Interviewer: What surface does this nanobody cover on its target, the Vibrio conjugative transfer protein TrbG?

Designer: A face of beta strands and adjoining loops, with hydrophobic side chains amid polar and charged ones. Every structure and binding outcome here is computed, not measured.

Interviewer: The target sequence is MNSLYERQETEKEAKQISDGLSIDDLNFEYEVEGNTHFTPVRVYNNSKKTILEMPRSVETNKLPSLLVINAGQRELINYRFRNGKFIVDGLPDHIALLLGTEDHQQTVLIKRKEGE

The starting nanobody, numbered sequentially rather than by an antibody scheme, is QVQLVESGGGLVQAGGSLRLSCAASGSSIKGFDSGWYRQAPGKQRELVAAIYNDVITYYADSVKGRFTISRDNAKNTVYLQMNSLKPGDTAVYYCNLLRVIDNAEQEYWGQGTQVTVSS

The predicted pose of the binder on its target:
Amino acid sequence: MNSLYERQETEKEAKQISDGLSIDDLNFEYEVEGNTHFTPVRVYNNSKKTILEMPRSVETNKLPSLLVINAGQRELINYRFRNGKFIVDGLPDHIALLLGTEDHQQTVLIKRKEGE
Amino acid sequence: QVQLVESGGGLVQAGGSLRLSCAASGSSIKGFDSGWYRQAPGKQRELVAAIYNDVITYYADSVKGRFTISRDNAKNTVYLQMNSLKPGDTAVYYCNLLRVIDNAEQEYWGQGTQVTVSS
């Protein structure tokens, strides 16, 4: 399978998901905590999916692992990384992005703001 | 390899306070994110509080403003200060350490300490 072709198709899919959304249909009410090379630039949802727009530095570094917490419970949720974005199937209460080495853990915490 | 021992649970009257401790051995807690979970009879274990990178905290809505998580890296111990306790806080409380290295999770749990809040 041609990796360049596959990359172009993946980028087109992610752009269509993002570009198919009106700004009025998006909810940006998130708190993002953590100062790392993989801290999202923006976080929003369209009432069905959560989008984490990632900085360009993740293109040349390891991607963090994504942990989802809903109602106090860790859940296995489908997600994918396309066109510089994590695309998460759902609206979790919070997401942790984790990337560590032997003695150094980096974590970014992303929480939905309640009805503000 | 890493062992966690919780202490400080017990019976307390509603409105009272308890401080839970989680002493770690076998590795330094400094390289881990830390959490407290609880499990009431017949319910699933739920995250109550977490501390990430020693500075970023999370609290479940049901405990915000009443519970405070903290760490003492020199004592290799994680704490949960629980104030204004309610009968609904009755549960076994578990300490948790988690880190991810090379996409591999290392997660450790204590055996738990019982907290019972009487009305």

Each trial mutates the template, the best design so far. How do Y58→W in CDR2 and L98→P in CDR3 change affinity?

Designer: They probably lower it greatly, and no reliable complex emerges. Binder Y58 rests on target H94, and binder L98 on the target's own L98. Tryptophan may crowd its site, or proline may distort the backbone.

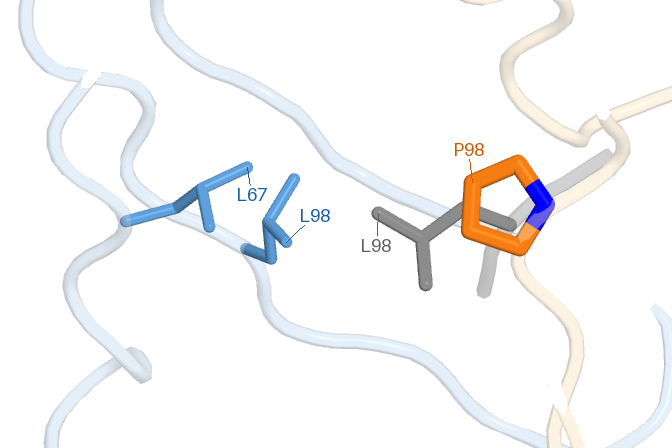
L98→P near target L67 and L98, overlaid on the earlier pose, with old side chains gray, new ones orange and target residues blue. Here and below, any dashes link polar atoms that lie close in one sampled model; the text follows the consensus of the predictions, so the two can differ.

Interviewer: Is binding lower or higher after Y52→F, N53→G, V55→G and T57→I in CDR2?

Designer: Higher, as predicted, so this becomes the template. F52 keeps target T107 and L109 and adds target L98, plausibly because a ring without a hydroxyl suits that greasy patch. Binder D54 takes over N53's hydrogen bond to the T107 backbone. Positions 55 and 57 contribute little contact, and no single mutation can be credited.

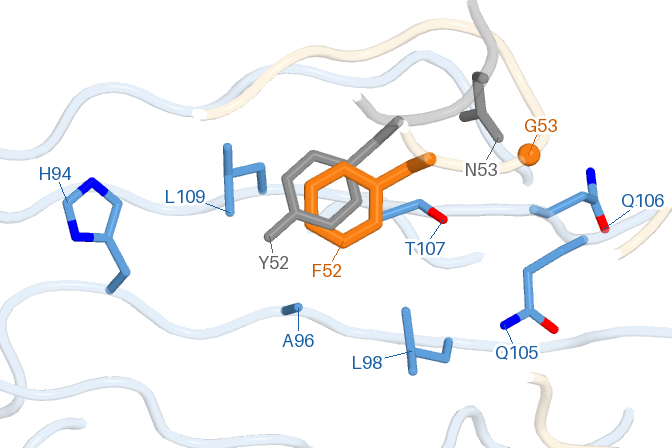
Y52→F and N53→G near target L98, T107 and L109.

Interviewer: Would I29→V in CDR1 with Q106→S in CDR3 be a gain or a loss?

Designer: Neither, in the predictions, so the template stays. Both positions lack lasting target contact before and after, and gains and losses elsewhere apparently balance.

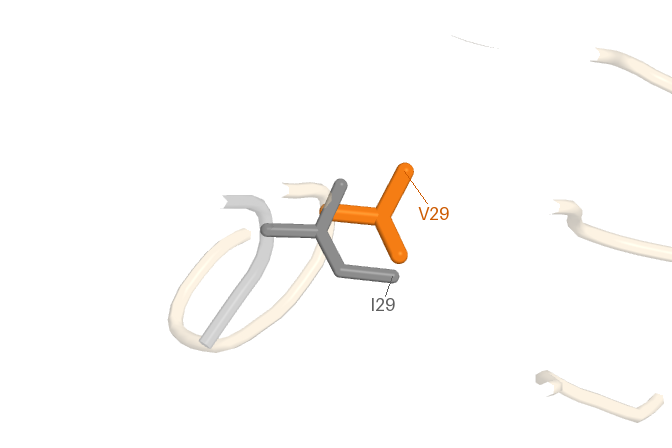
I29→V, with no target residue close enough to draw.

Interviewer: True or false: F52→Y with Y58→F would favor binding.

Designer: False; predicted binding weakens. F58 still meets target H94, but Y52 loses target L98. That fits the idea that a hydroxyl is unwelcome at 52, though removing the one at 58 may also cost something.

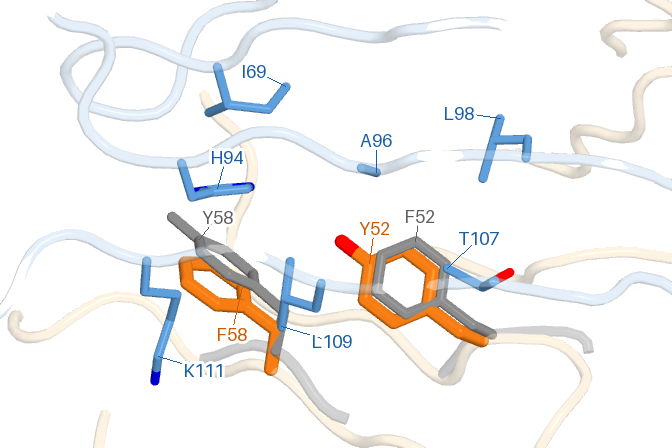
F52→Y and Y58→F near target H94, L98, T107 and L109.

Interviewer: What do G53→R, I56→L, L98→M and D102→P do to affinity?

Designer: Probably reduce it sharply. R53 hydrogen-bonds to target Q105 and M98 reaches target L67, but L56 trades target E33 for T107, and the binder shifts. Proline also removes D102's salt bridge to target K62, a plausible part of the cost.

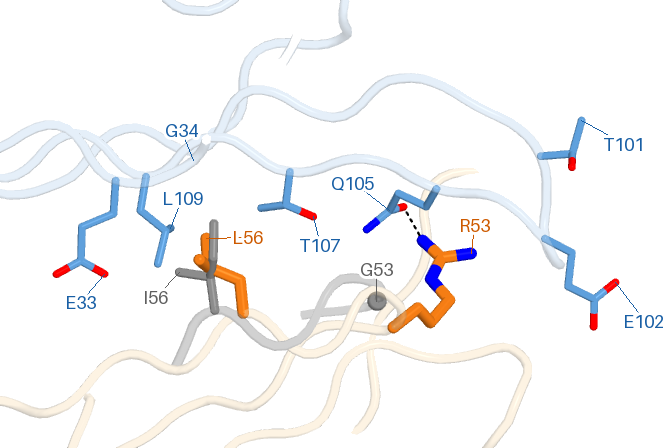
I56→L and G53→R near target E33, Q105, T107 and L109.

Interviewer: Is binding lower or higher with Y58→F, N96→F, I101→M and E107→G?

Designer: Predicted to be much lower, with no dependable placement. In the template, Y58 meets target H94, I101 lies against T101 and E102, and N96 grazes R74. Glycine cannot replace binder E107's salt bridge to R74, though that is only one suspect.

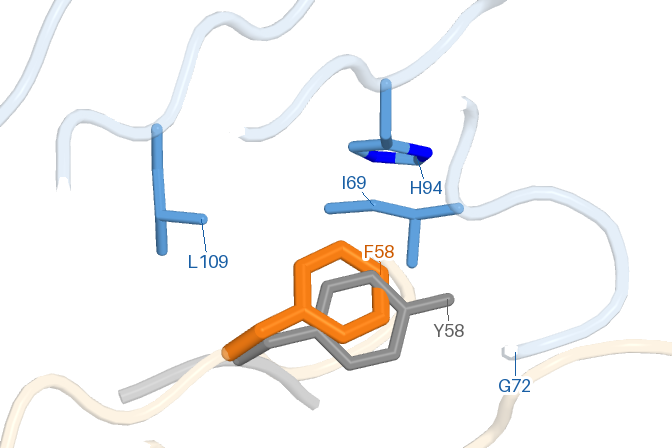
Y58→F near target I69, H94 and L109.

Interviewer: Are D33→L, G53→R, Y58→F and R99→G a gain or a loss?

Designer: A large predicted loss, leaving the binder's position uncertain. Binder D33 hydrogen-bonds to target Q105, and R99 to the E102 backbone; neither replacement side chain can do that. With 53 and 58 also changing, blame cannot be assigned.

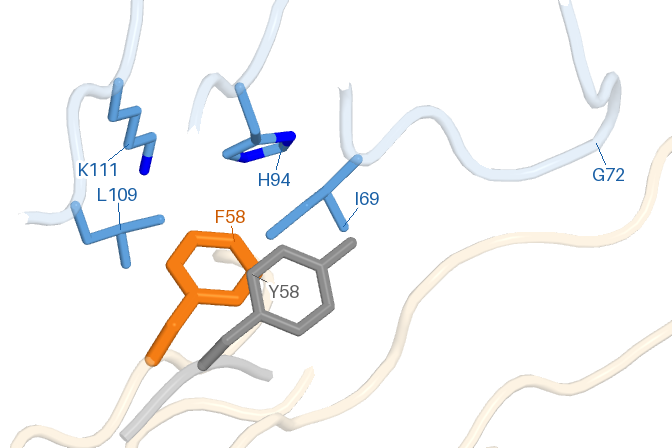
Y58→F near target I69, H94 and K111.

Interviewer: True or false: F52→Y with G53→L would help binding.

Designer: False; it is predicted to hurt badly, and no convincing complex forms. The hydroxyl returns beside target L98, while leucine adds bulk where glycine skims Q105 and T107. The CDR2 turn may need glycine's small size or flexibility.

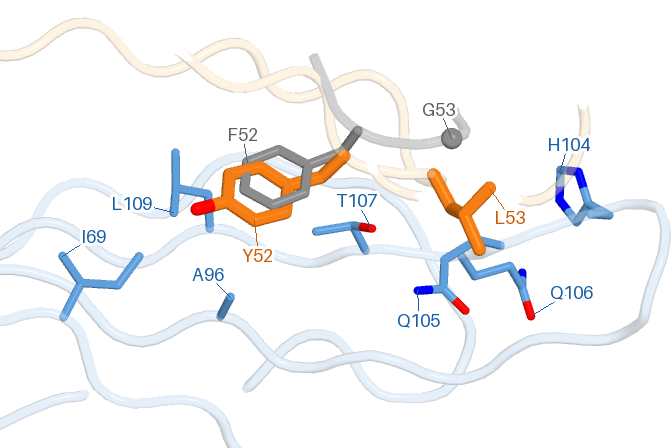
F52→Y and G53→L near target Q105, T107 and L109, overlaid on the earlier pose.

Interviewer: How does affinity respond to F52→A and D54→I?

Designer: It probably falls steeply. Alanine keeps only target T107, giving up L98 and L109. Isoleucine touches target H104 but loses the hydrogen bond to the T107 backbone. Both hydrophobic coverage and a polar anchor disappear.

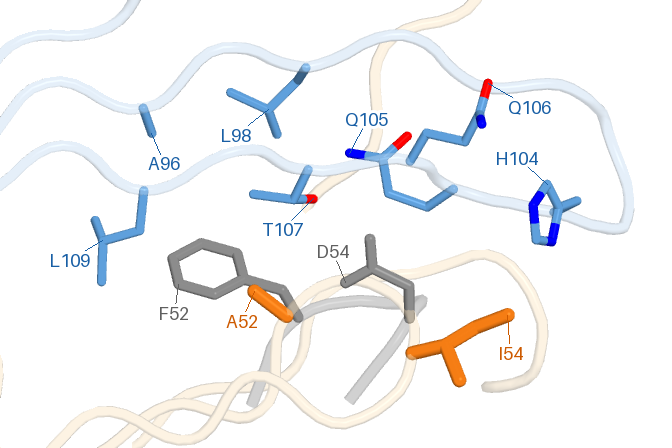
F52→A and D54→I near target L98, H104, T107 and L109.

Interviewer: Lower or higher binding after F52→Y and E107→Y?

Designer: Far lower, by prediction, with no trustworthy pose to inspect. Tyrosine at 52 again puts a polar group by the leucine patch, and at 107 it removes a charge paired with target R74. Either could matter.

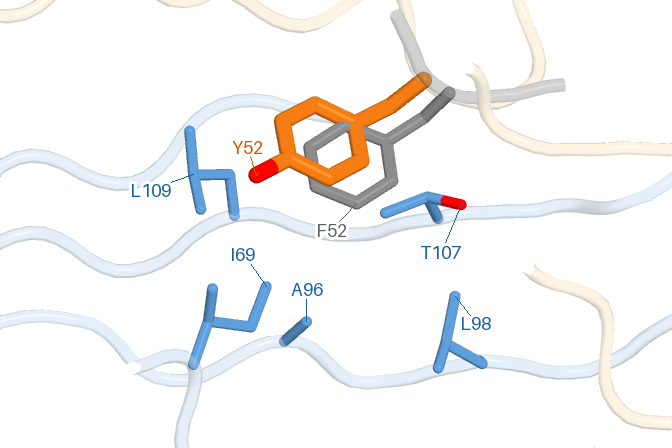
F52→Y near target A96, L98, T107 and L109.

Interviewer: Would G31→Y, I57→V, Y58→S and I101→R be a gain or a loss?

Designer: A heavy computed loss, and the complex is unresolved. Serine removes the ring against target H94, while larger side chains at 31 and 101 may crowd the target loop around E102. Position 57 only brushes L109.

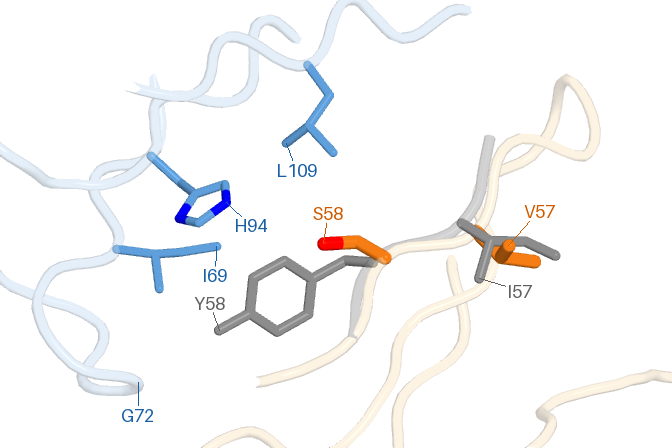
Y58→S and I57→V near target H94 and L109, overlaid on the earlier pose.

Interviewer: True or false: G31→N with E107→W would favor binding.

Designer: False; it is expected to disfavor it strongly. N31, like glycine, only grazes the target loop. W107 merely brushes target R74, so the salt bridge goes, and binder D33 loses target Q105. Each variant lacking glutamate at 107 fares poorly, although none changes it alone.

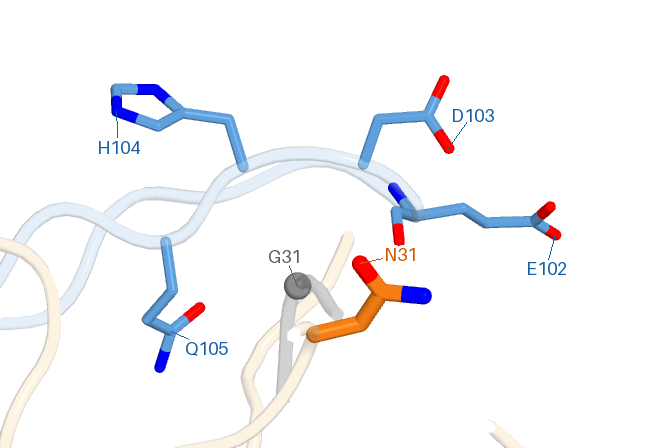
G31→N near target E102, D103 and Q105.

Interviewer: How do A104→R and Q106→S in CDR3 change affinity?

Designer: They probably raise it, and this is the new template. Neither position holds a target contact before or after. Binder F52 gains target A96 and D54 gains another hydrogen bond to T107, but both also appear in the neutral trial containing Q106→S, so the contacts don't explain the improvement.

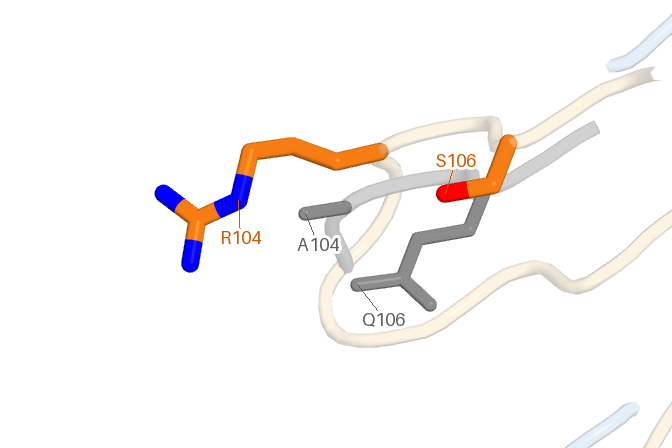
A104→R and Q106→S, with no target residue close enough to draw.

Interviewer: Is binding lower or higher after G53→S and I101→M?

Designer: Lower, in the model. S53 still skims target Q105, and M101 keeps T101 and E102. However, neighboring binder V100 loses target L76 and L98, suggesting that CDR3 sits less snugly.

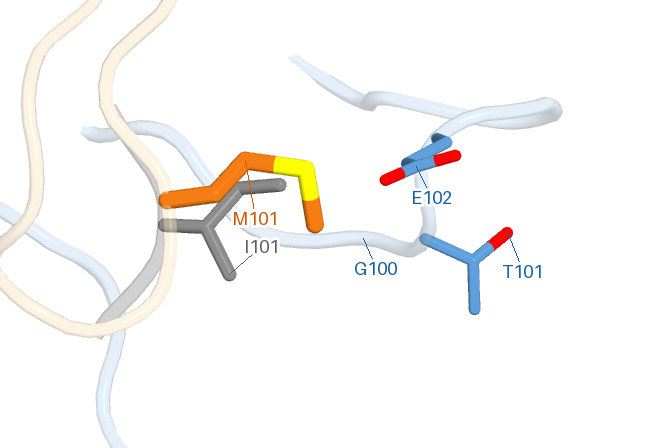
I101→M near target G100, T101 and E102.

Interviewer: Gain or loss for R99→T with V100→D?

Designer: A large predicted loss, without a credible pose. Binder R99 lies along target E102, and V100 against L76 and L98. Pressing a carboxylate onto leucines is probably costly, and threonine gives up arginine's reach and charge.

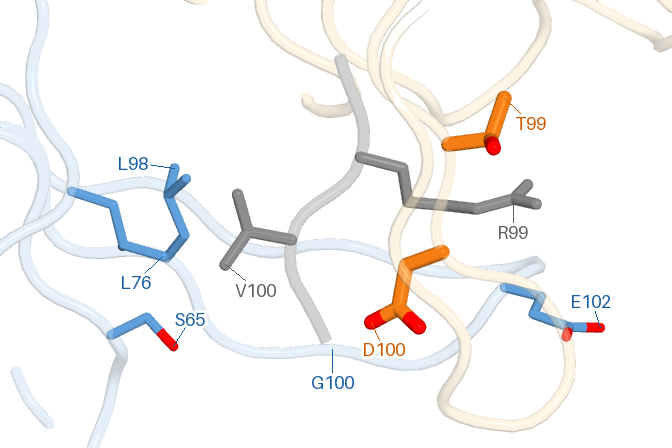
V100→D and R99→T near target L76, L98 and E102, overlaid on the earlier pose.

Interviewer: True or false: F52→V with D54→N would strengthen binding.

Designer: False; modelled binding drops. Valine touches target T107 and L109 but misses A96 and L98. Asparagine, despite resembling aspartate in shape, loses both hydrogen bonds to T107. Ring size and the carboxylate may each matter.

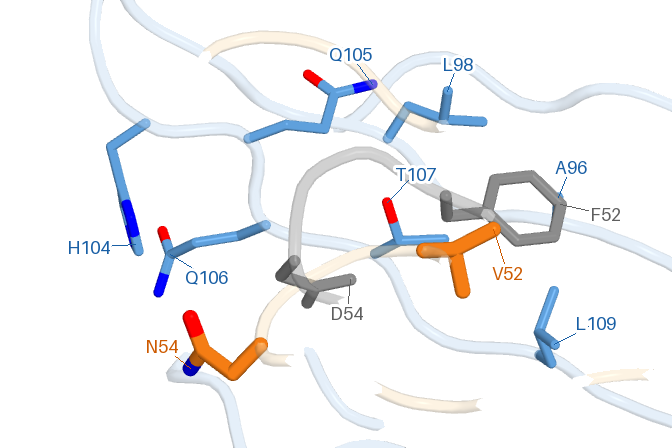
F52→V and D54→N near target A96, L98, T107 and L109.

Interviewer: What happens to affinity with S28→T and D33→L in CDR1?

Designer: It probably rises, and the pair joins the template. T28 newly grazes target D103. L33 gives up a hydrogen bond to target Q105 and brushes L67, while binder V100's backbone bonds to Q105. Removing a charge beside leucines may help, though the new side-chain contacts are light. The earlier loss involving D33→L included three other mutations.

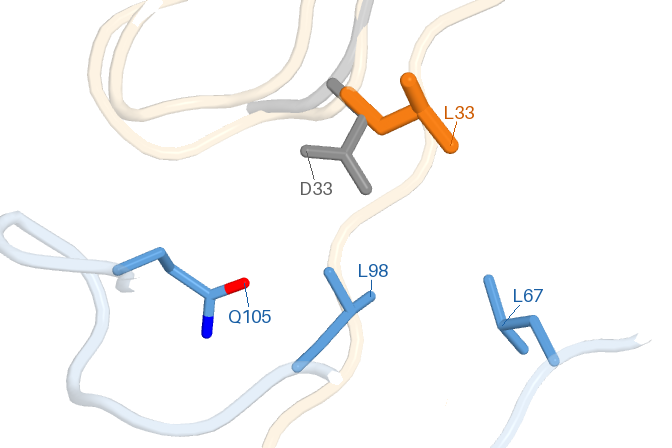
D33→L near target L67, L98 and Q105.

Interviewer: Is binding lower or higher after L98→S and I101→P?

Designer: Lower, as computed, so the template stands. Serine largely loses binder L98's packing on target R74. P101 lies against target S65, L67 and L98 instead of T101 and E102. The V100–Q105 hydrogen bond and D102–K62 salt bridge vanish, apparently outweighing a new bridge from binder R99 to target E102.

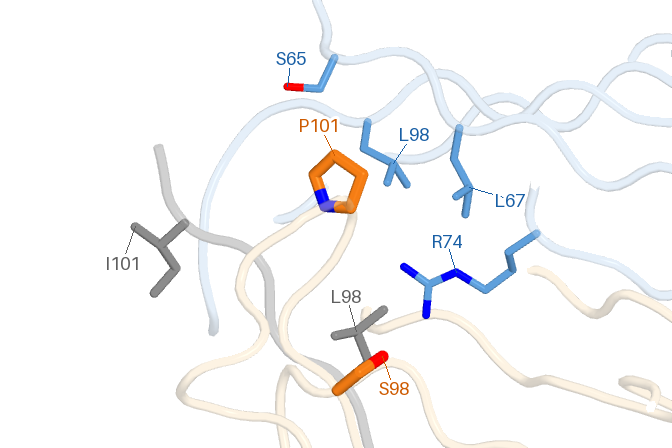
I101→P and L98→S near target S65, L67, R74 and L98, with the old binder overlaid on the new pose.

Interviewer: Which design is best overall?

Designer: The one carrying S28→T, D33→L, Y52→F, N53→G, V55→G, T57→I, A104→R and Q106→S. It is predicted to bind far better than the start, with a confidently modelled interface.

Its sequence is QVQLVESGGGLVQAGGSLRLSCAASGSTIKGFLSGWYRQAPGKQRELVAAIFGDGIIYYADSVKGRFTISRDNAKNTVYLQMNSLKPGDTAVYYCNLLRVIDNRESEYWGQGTQVTVSS

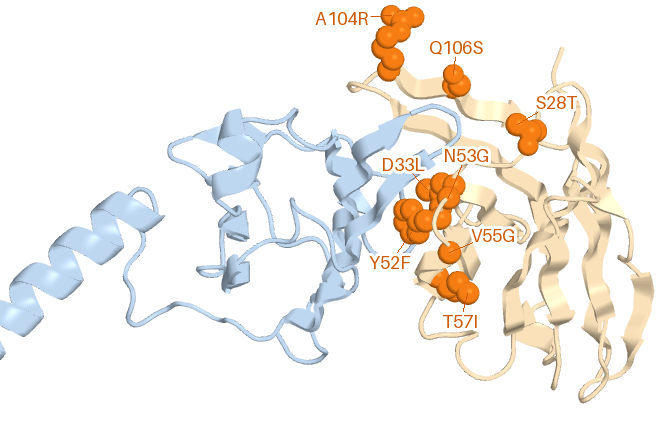
The final complex, with the target pale blue, the binder pale orange and side chains differing from the start as orange spheres.

Interviewer: What does this target want from a binder?

Designer: The predictions favor a hydrophobic center: binder F52 over target A96, L98, T107 and L109, V100 on L67 and L98, I56 on L109, and Y58 on I69 and H94. Binder L98 and I101 pack on target R74 and the T101–E102 loop, and framework L47 meets I69 and G72.

Around that, they favor polar partners: binder D54 and N103 hydrogen-bonding to target T107 and S65, and acidic D61, D102 and E105 pairing with K111, K62 and R74. Glycine at 53 and glutamate at 107 look worth keeping.

They disfavor tyrosine or small residues at 52, charge at 100, prolines at the CDR3 positions tried, and removing the acids at 54, 102 or 107. Because mutations always come in groups, each of these preferences is an inference.